# Side-chain changes in a minibinder against a bacterial Ig-like domain

The target is a bacterial Ig-like domain-containing protein from Pediococcus pentosaceus, and the sequence used here may represent only one domain of it.

Target sequence: PQVAGDYQVTYSYTDAYGNTASKTVTVHVVASQVSVDGHDSTIIAGPNSKWSASDNFDGGTDADGNPIDLKDVKVSGTVNPQVAGDYQVTYSYTDAYGNTASKTVTVHVVA

The site consists mainly of β-strands, together with neighboring loops. The starting design is an 87-residue minibinder that meets it with helix 1, strands 3 and 4, and several loops.

Starting binder sequence: SDIFIFDIEILDKNGNVVGEKEVTIKEDDPEKAEEKGAKAAAEAIREFKEGKVKVEKIEDDEDPKLDFVPDPDNPGVFYIRIRIKLN

All structures are computer models of the binder with its target, and every binding outcome is predicted from them, not measured. Each trial makes one or more changes to the parent, the best design so far, and is compared with it.

## Trial 1: A41P, I45T and V53I

Together, A41P, I45T and V53I are predicted to be strongly harmful. In the parent, helix 1 rests Ala41 against target Val9 and Ile45 against target Tyr7, while Val53 in strand 3 meets target Val3, Val29 and Val30. The variant cannot be placed reliably on the target. Proline may disrupt the helix and threonine offers less nonpolar surface, but neither effect is isolated. The parent is retained.

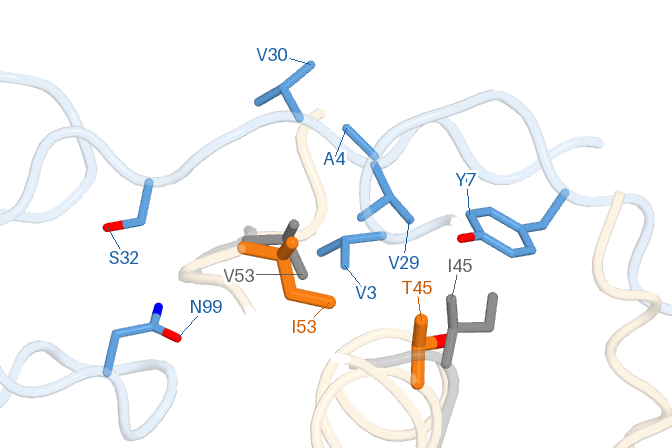
Close-up of V53I and I45T near target Val3, Tyr7, Val29 and Val30, with old side chains in gray, new ones in orange and target residues in blue. Throughout, dashed lines are the polar contacts of just the one model drawn; the description keeps to bonds found in a majority of the models.

## Trial 2: K52T, E56Y and I80E

The predicted effect of K52T, E56Y and I80E is strongly negative. The parent's loop residue Lys52 and strand 3 residue Glu56 pair with the backbones of target Ser32 and His28, respectively, and Ile80 in strand 4 lies against target Tyr11. No dependable complex emerges. A charge in place of Ile80 is a plausible cause, though the other changes may contribute, and all are discarded.

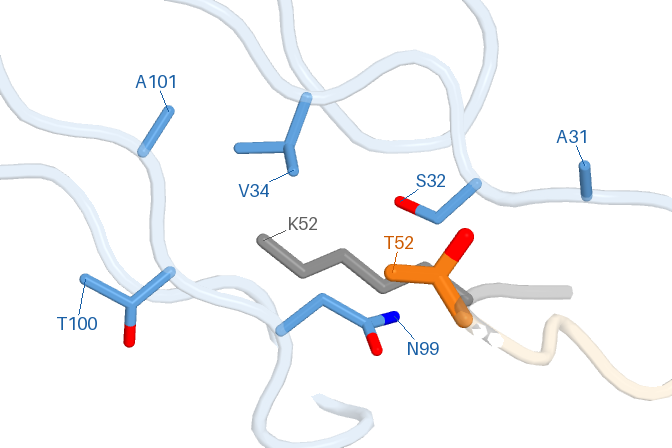
Close-up of K52T with target Ala31, Ser32, Asn99 and Thr100.

## Trial 3: K39V and I84K

Combining K39V with I84K is predicted to be very harmful. Lys39 in helix 1 only grazes target Ala96, whereas Ile84 in strand 4 sits against target Tyr7 and Val9. The variant's binding mode is uncertain. Lysine probably suits that nonpolar patch poorly, although K39V is not tested separately. The parent stands.

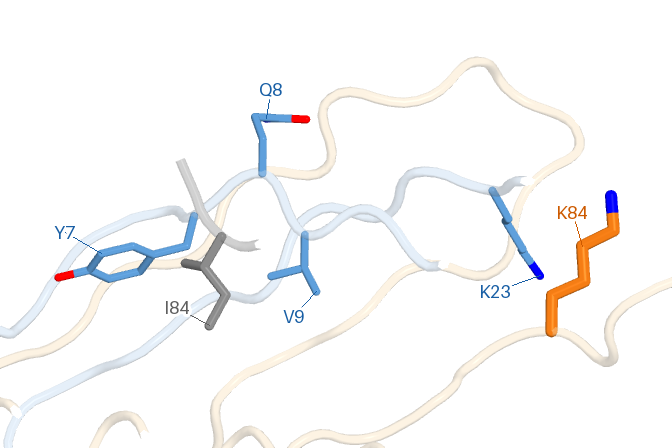
Close-up of I84K, with the variant laid onto the parent's pose, beside target Tyr7, Gln8, Val9 and Lys23.

## Trial 4: G37H, K49R and E59Q

For G37H, K49R and E59Q, the predicted effect is again strongly negative. In helix 1 of the parent, Gly37 lies just within reach of target Tyr11 and Lys49 touches target Val3. Glu59 in strand 3 hydrogen-bonds to target Thr26 and His28. The modeling finds no convincing arrangement for the variant, which is dropped. Histidine may need more room than the glycine position offers, but the cause is unresolved.

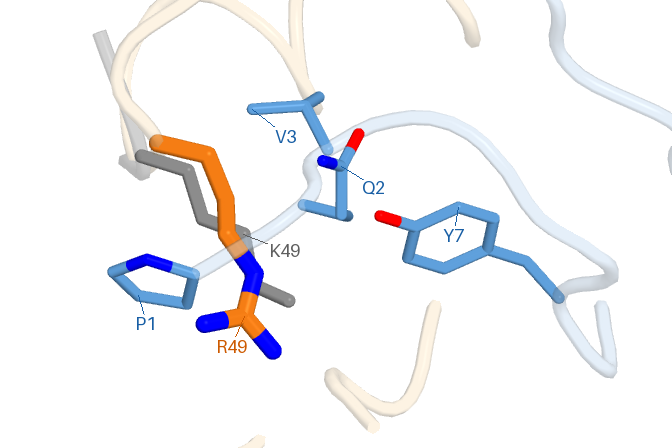
Close-up of K49R with target Pro1, Gln2, Val3 and Tyr7.

## Trial 5: E34K

E34K alone is predicted to be strongly harmful. Glu34 in helix 1 forms a salt bridge with target Lys23 and hydrogen-bonds through its backbone to target Tyr11. With lysine here, the binder has no reliable placement. The likely reason is that an attraction to target Lys23 becomes a repulsion between positive charges. Glu34 stays.

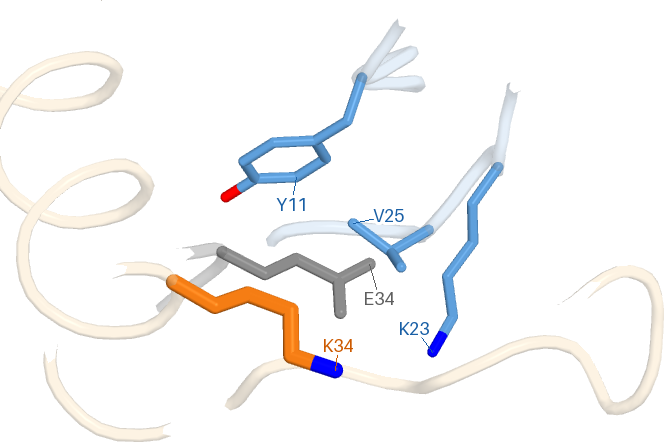
Close-up of E34K with target Tyr11, Lys23 and Val25.

## Trial 6: K49Y, K85H and N87H

K49Y, K85H and N87H are jointly predicted to be helpful. Tyr49 in helix 1 keeps the contact with target Val3 and now also leans against target Tyr7 and hydrogen-bonds to it. His85 in strand 4 preserves the backbone pairing with target Gln8 and adds packing there. The terminal His87 retains the hydrogen bond to the backbone of target Asp6 while covering target Gly5 and Tyr7.

Elsewhere, binder Ile45 and Ile58 reach target Val27 and binder Arg46 meets target Tyr97, while binder Lys52 loses contact with target Asn99 and Thr100. The flat rings plausibly cover this end of the site better, though no single change can take the credit. The variant becomes the parent.

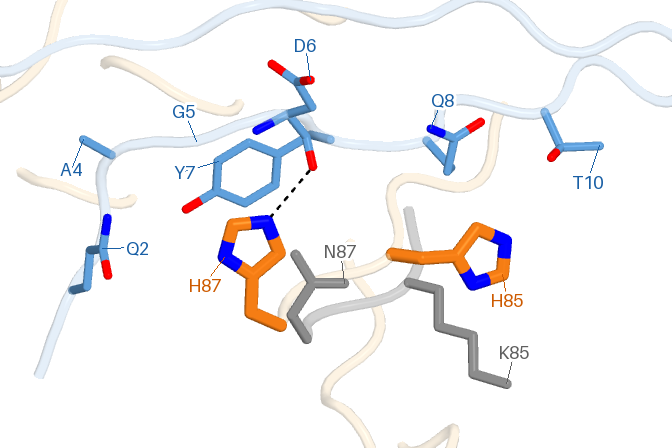
Close-up of N87H and K85H with target Gly5, Asp6, Tyr7 and Gln8.

## Trial 7: A38L and P72F

A38L with P72F has a strongly negative predicted effect. Ala38 in helix 1 hydrogen-bonds through its backbone to target Tyr11, and loop residue Pro72 brushes target Tyr17. The variant yields no trustworthy complex and is set aside. Leucine may crowd the helix's close approach, or losing proline may reshape the loop.

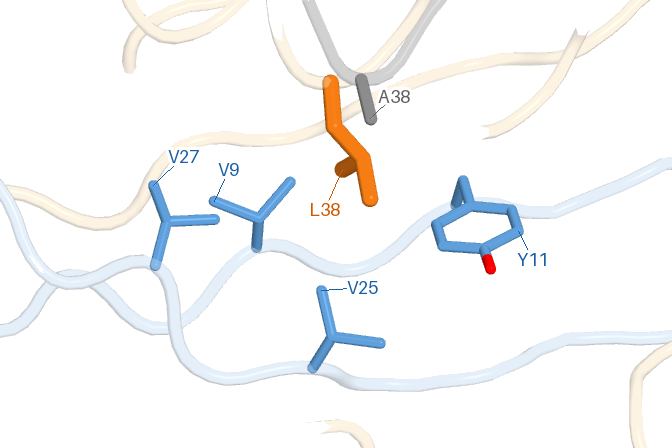
Close-up of A38L with target Val9, Tyr11, Val25 and Val27.

## Trial 8: F68V and R83A

The pair F68V and R83A is predicted to be very harmful. Val68 still touches target Tyr13 from its loop, and Ala83 in strand 4 keeps the backbone pairing with target Thr10. However, binder Val69 and Asp71 lose their contacts with target Tyr17 and Ala16. Valine may support the loop less well, or alanine may weaken the strand, but the surviving contacts do not settle this. Neither change is kept.

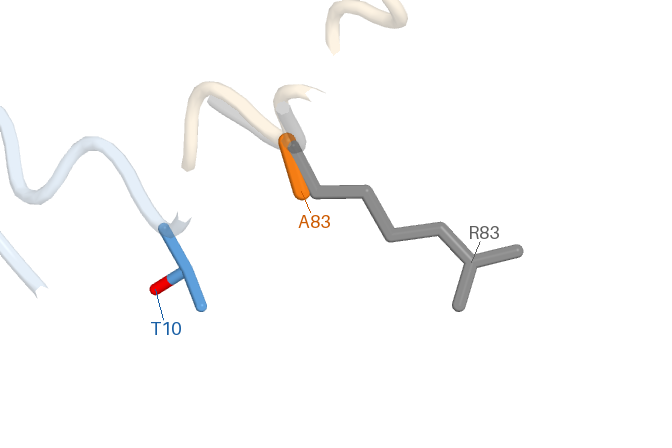
Close-up of R83A with target Thr10.

## Trial 9: I82M

I82M is predicted to be harmless, with no clear gain. Methionine lies against target Tyr11 from strand 4, as isoleucine does, and binder Lys54 picks up packing with target Asp64. The position appears to accept a more flexible nonpolar side chain. The parent keeps Ile82.

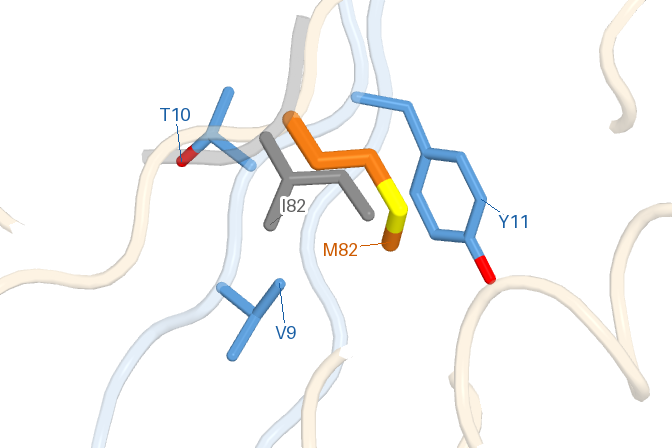
Close-up of I82M with target Val9, Thr10 and Tyr11.

## Trial 10: R46A and E56D

The predicted effect of R46A plus E56D is strongly negative. Shortening Arg46 in helix 1 leaves only a glancing contact with target Tyr97, while Asp56 in strand 3 preserves the contacts with target His28 and Val30. Binder Glu43 reaches target Tyr97 instead, but binder Phe6 and Glu34 lose their hold on target Tyr11. The helix may have shifted, although either change could be responsible. Both are discarded.

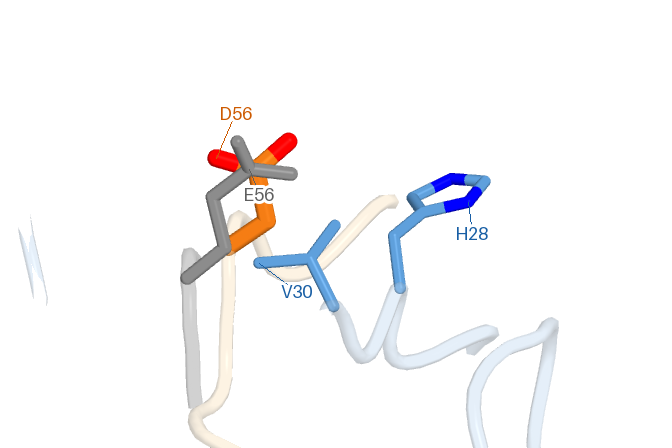
Close-up of E56D with target His28 and Val30.

## Trial 11: V53I

On its own, V53I has a neutral predicted effect. Ile53 keeps the strand 3 contacts with target Val3 and Val29 and adds a backbone hydrogen bond to target Asn99. Nearby gains are accompanied by lost helix contacts with target Tyr11, Val27 and Tyr97. This tolerance suggests that A41P, I45T or both account for trial 1, although the parent has since changed. Val53 remains.

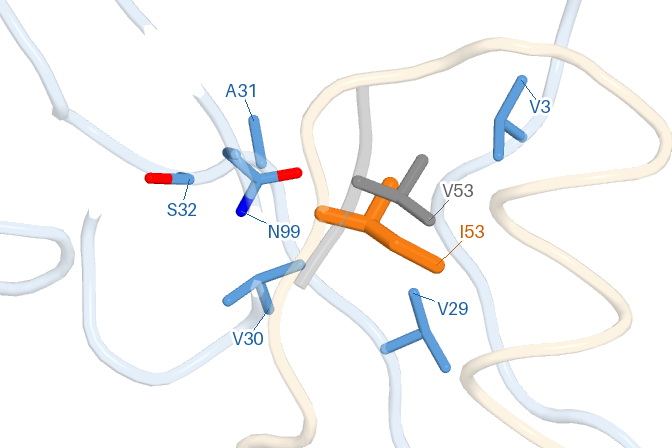
Close-up of V53I with target Val3, Val29, Val30 and Asn99.

## Trial 12: E50K and Y79R

E50K together with Y79R is predicted to be helpful. Loop residue Glu50 has no stable target contact, whereas Lys50 lies along target Tyr97 and hydrogen-bonds through its backbone to target Asn99. Binder Lys52 also bonds to that asparagine, while binder Arg46 leaves target Tyr97. Position 79 in strand 4 only skims target Tyr13 with either side chain. The new contacts point toward E50K without isolating it, and both changes enter the parent.

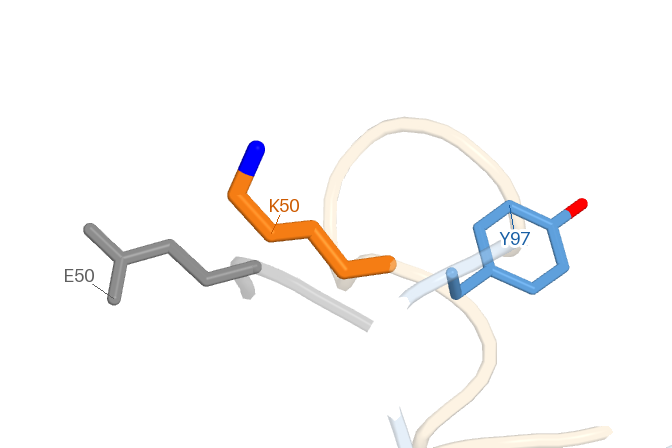
Close-up of E50K with target Tyr97.

## Trial 13: F6M, K50L and I58V

The combination of F6M, K50L and I58V is predicted to be strongly harmful. In the parent, Phe6 in strand 1 meets target Tyr11, Lys50 in its loop meets target Tyr97 and Asn99, and Ile58 in strand 3 covers target Val25 and Val27. The variant has no well-defined position on the target. Reduced nonpolar packing or the lost charge could explain this. The parent is unchanged.

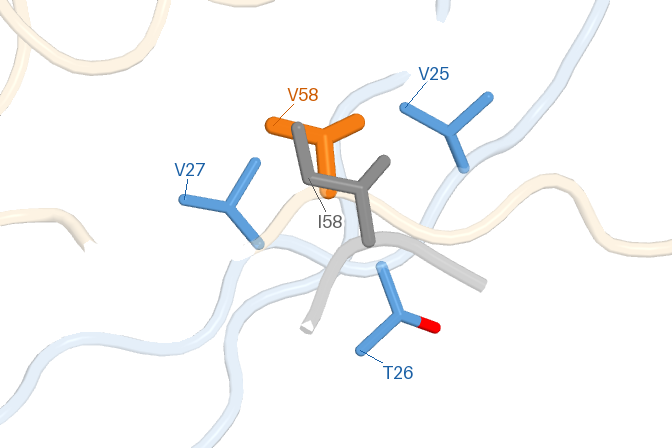
Close-up of I58V with target Val25, Thr26 and Val27.

## Trial 14: E34L, I82G and H87N

Taken together, E34L, I82G and H87N are predicted to be harmless. Leu34 in helix 1 gives up the salt bridge to target Lys23 and the contacts with target Tyr11. Gly82 in strand 4 scarcely reaches that tyrosine, and the terminal Asn87 keeps only its packing against target Tyr7.

Binder Gly37 gains a backbone hydrogen bond to target Tyr11, but the contacts do not fully explain why so many losses are tolerated. The salt bridge appears dispensable in this setting, consistent with repulsion being the problem in trial 5. Lacking an advantage, the variant is not adopted.

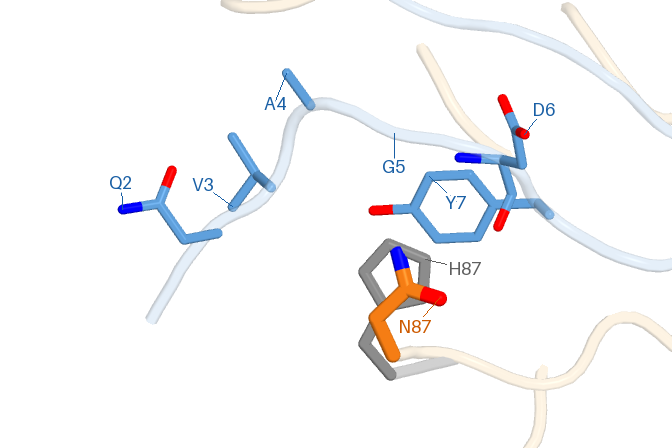
Close-up of H87N with target Gly5, Asp6 and Tyr7.

## Trial 15: R46K

R46K has a positive predicted effect. Both arginine and lysine form a salt bridge from helix 1 to target Asp64, so the contacts do not explain the gain. Lysine may simply fit the available space better while supplying the same charge. Lys46 is carried forward.

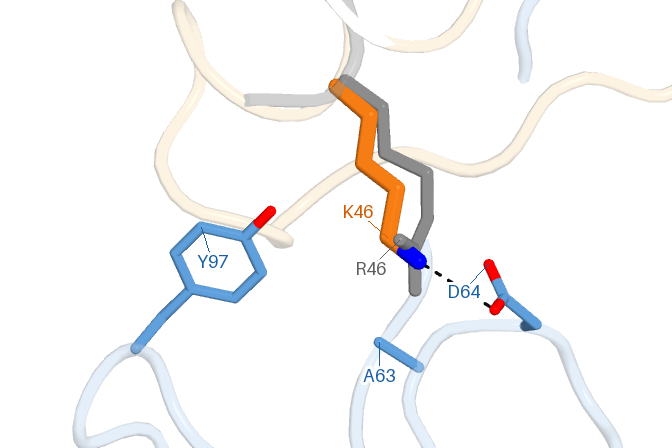
Close-up of R46K with target Ala63, Asp64 and Tyr97.

## Trial 16: E56Y

E56Y by itself is predicted to be harmless. Tyr56 maintains the backbone pairing and packing with target His28 but loses target Val30, and binder Lys54 no longer touches target Ser32. The strand pairing apparently accommodates a ring here, which casts suspicion on the other changes in trial 2. The parent keeps Glu56.

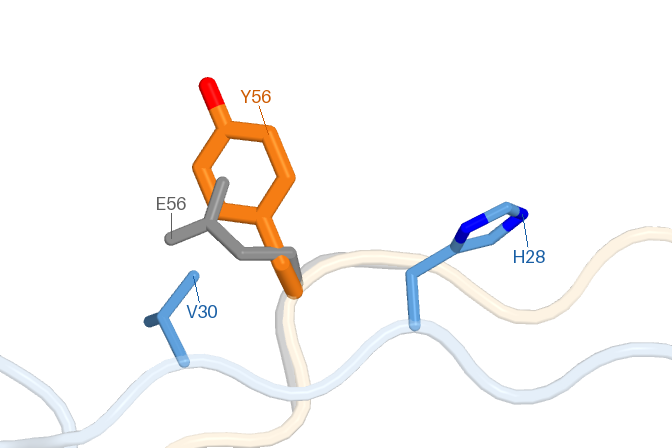
Close-up of E56Y with target His28 and Val30.

## Trial 17: I80K

The predicted effect of I80K is negative. Ile80 in strand 4 rests against target Tyr11, whereas lysine makes only marginal contact with target Ser12. Binder Phe6 also loses target Tyr11, and binder Glu34 loses its bonds to target Tyr11 and Lys23. Some packing is gained elsewhere, but a charged residue seems to unsettle the cluster around this tyrosine, as I80E may have done in trial 2. Ile80 is retained.

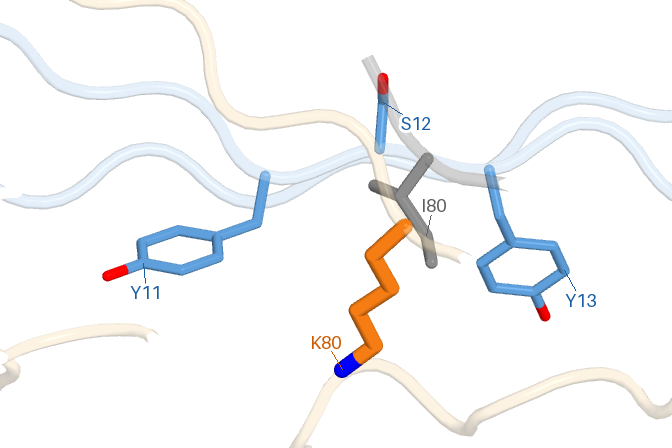
Close-up of I80K with target Tyr11, Ser12 and Tyr13.

## Trial 18: F68L

F68L is predicted to be harmless. Leucine preserves the loop's contact with target Tyr13, while binder Ile45 gains target Val29 and binder Phe6 loses target Tyr11. An aromatic ring therefore seems unnecessary at position 68. Whether the smaller valine causes the loss in trial 8 remains open. Phe68 stays.

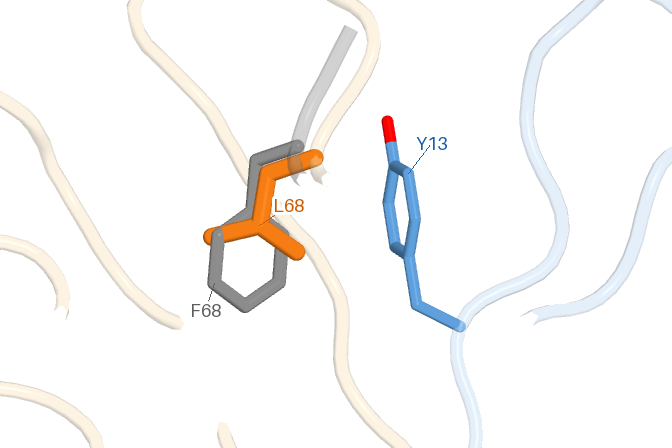
Close-up of F68L with target Tyr13.

## The final design

The best design is the variant from trial 15, which carries R46K, K49Y, E50K, Y79R, K85H and N87H. It is predicted to bind far better than the starting design, and its interface is modeled with confidence.

Final binder sequence: SDIFIFDIEILDKNGNVVGEKEVTIKEDDPEKAEEKGAKAAAEAIKEFYKGKVKVEKIEDDEDPKLDFVPDPDNPGVFRIRIRIHLH

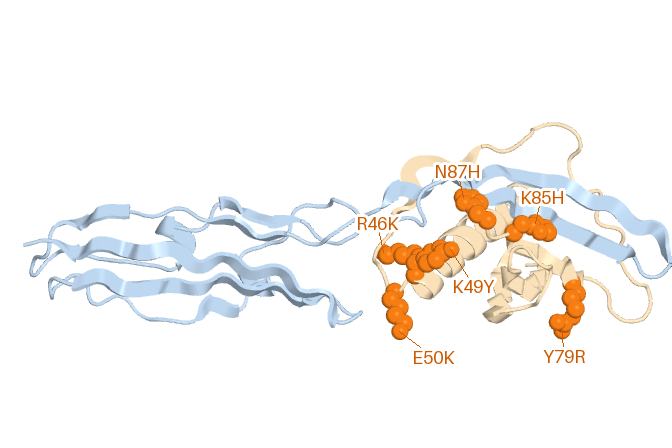
The whole final complex, with the target in pale blue, the binder in pale orange and side chains that differ from the start as orange spheres.

## What the target wants from a binder

The predictions favor a binder that pairs with two target strands. Binder residues 52 to 59 run along target Ser32 to Thr26, and binder residues 81 to 85 along target Ser12 to Gln8. Nonpolar side chains accompany this pairing: binder Ile45, Val53, Val55, Ile58, Ile84 and Leu86 cover target Val3, Tyr7, Val9, Val25, Val27 and Val29. Binder Phe6, Leu66 and Ile80 surround target Tyr11, and phenylalanine or leucine at binder position 68 serves against target Tyr13. Binder position 82 is more permissive, and positions 53 and 56 accept isoleucine and tyrosine, respectively.

Toward the edges, the models favor binder Lys46 opposite target Asp64. They also favor binder Tyr49, His85 and His87 as a group around target Gly5 to Gln8, and binder Lys50, near target Asn99, in combination with Arg79.

The clearest things to avoid are lysine at binder position 34, which faces target Lys23, and a charge at binder position 80. Evidence from combined changes also argues, less firmly, against a charge at position 84 and against bulky residues or proline at positions 37, 38 and 41, where helix 1 approaches the target closely.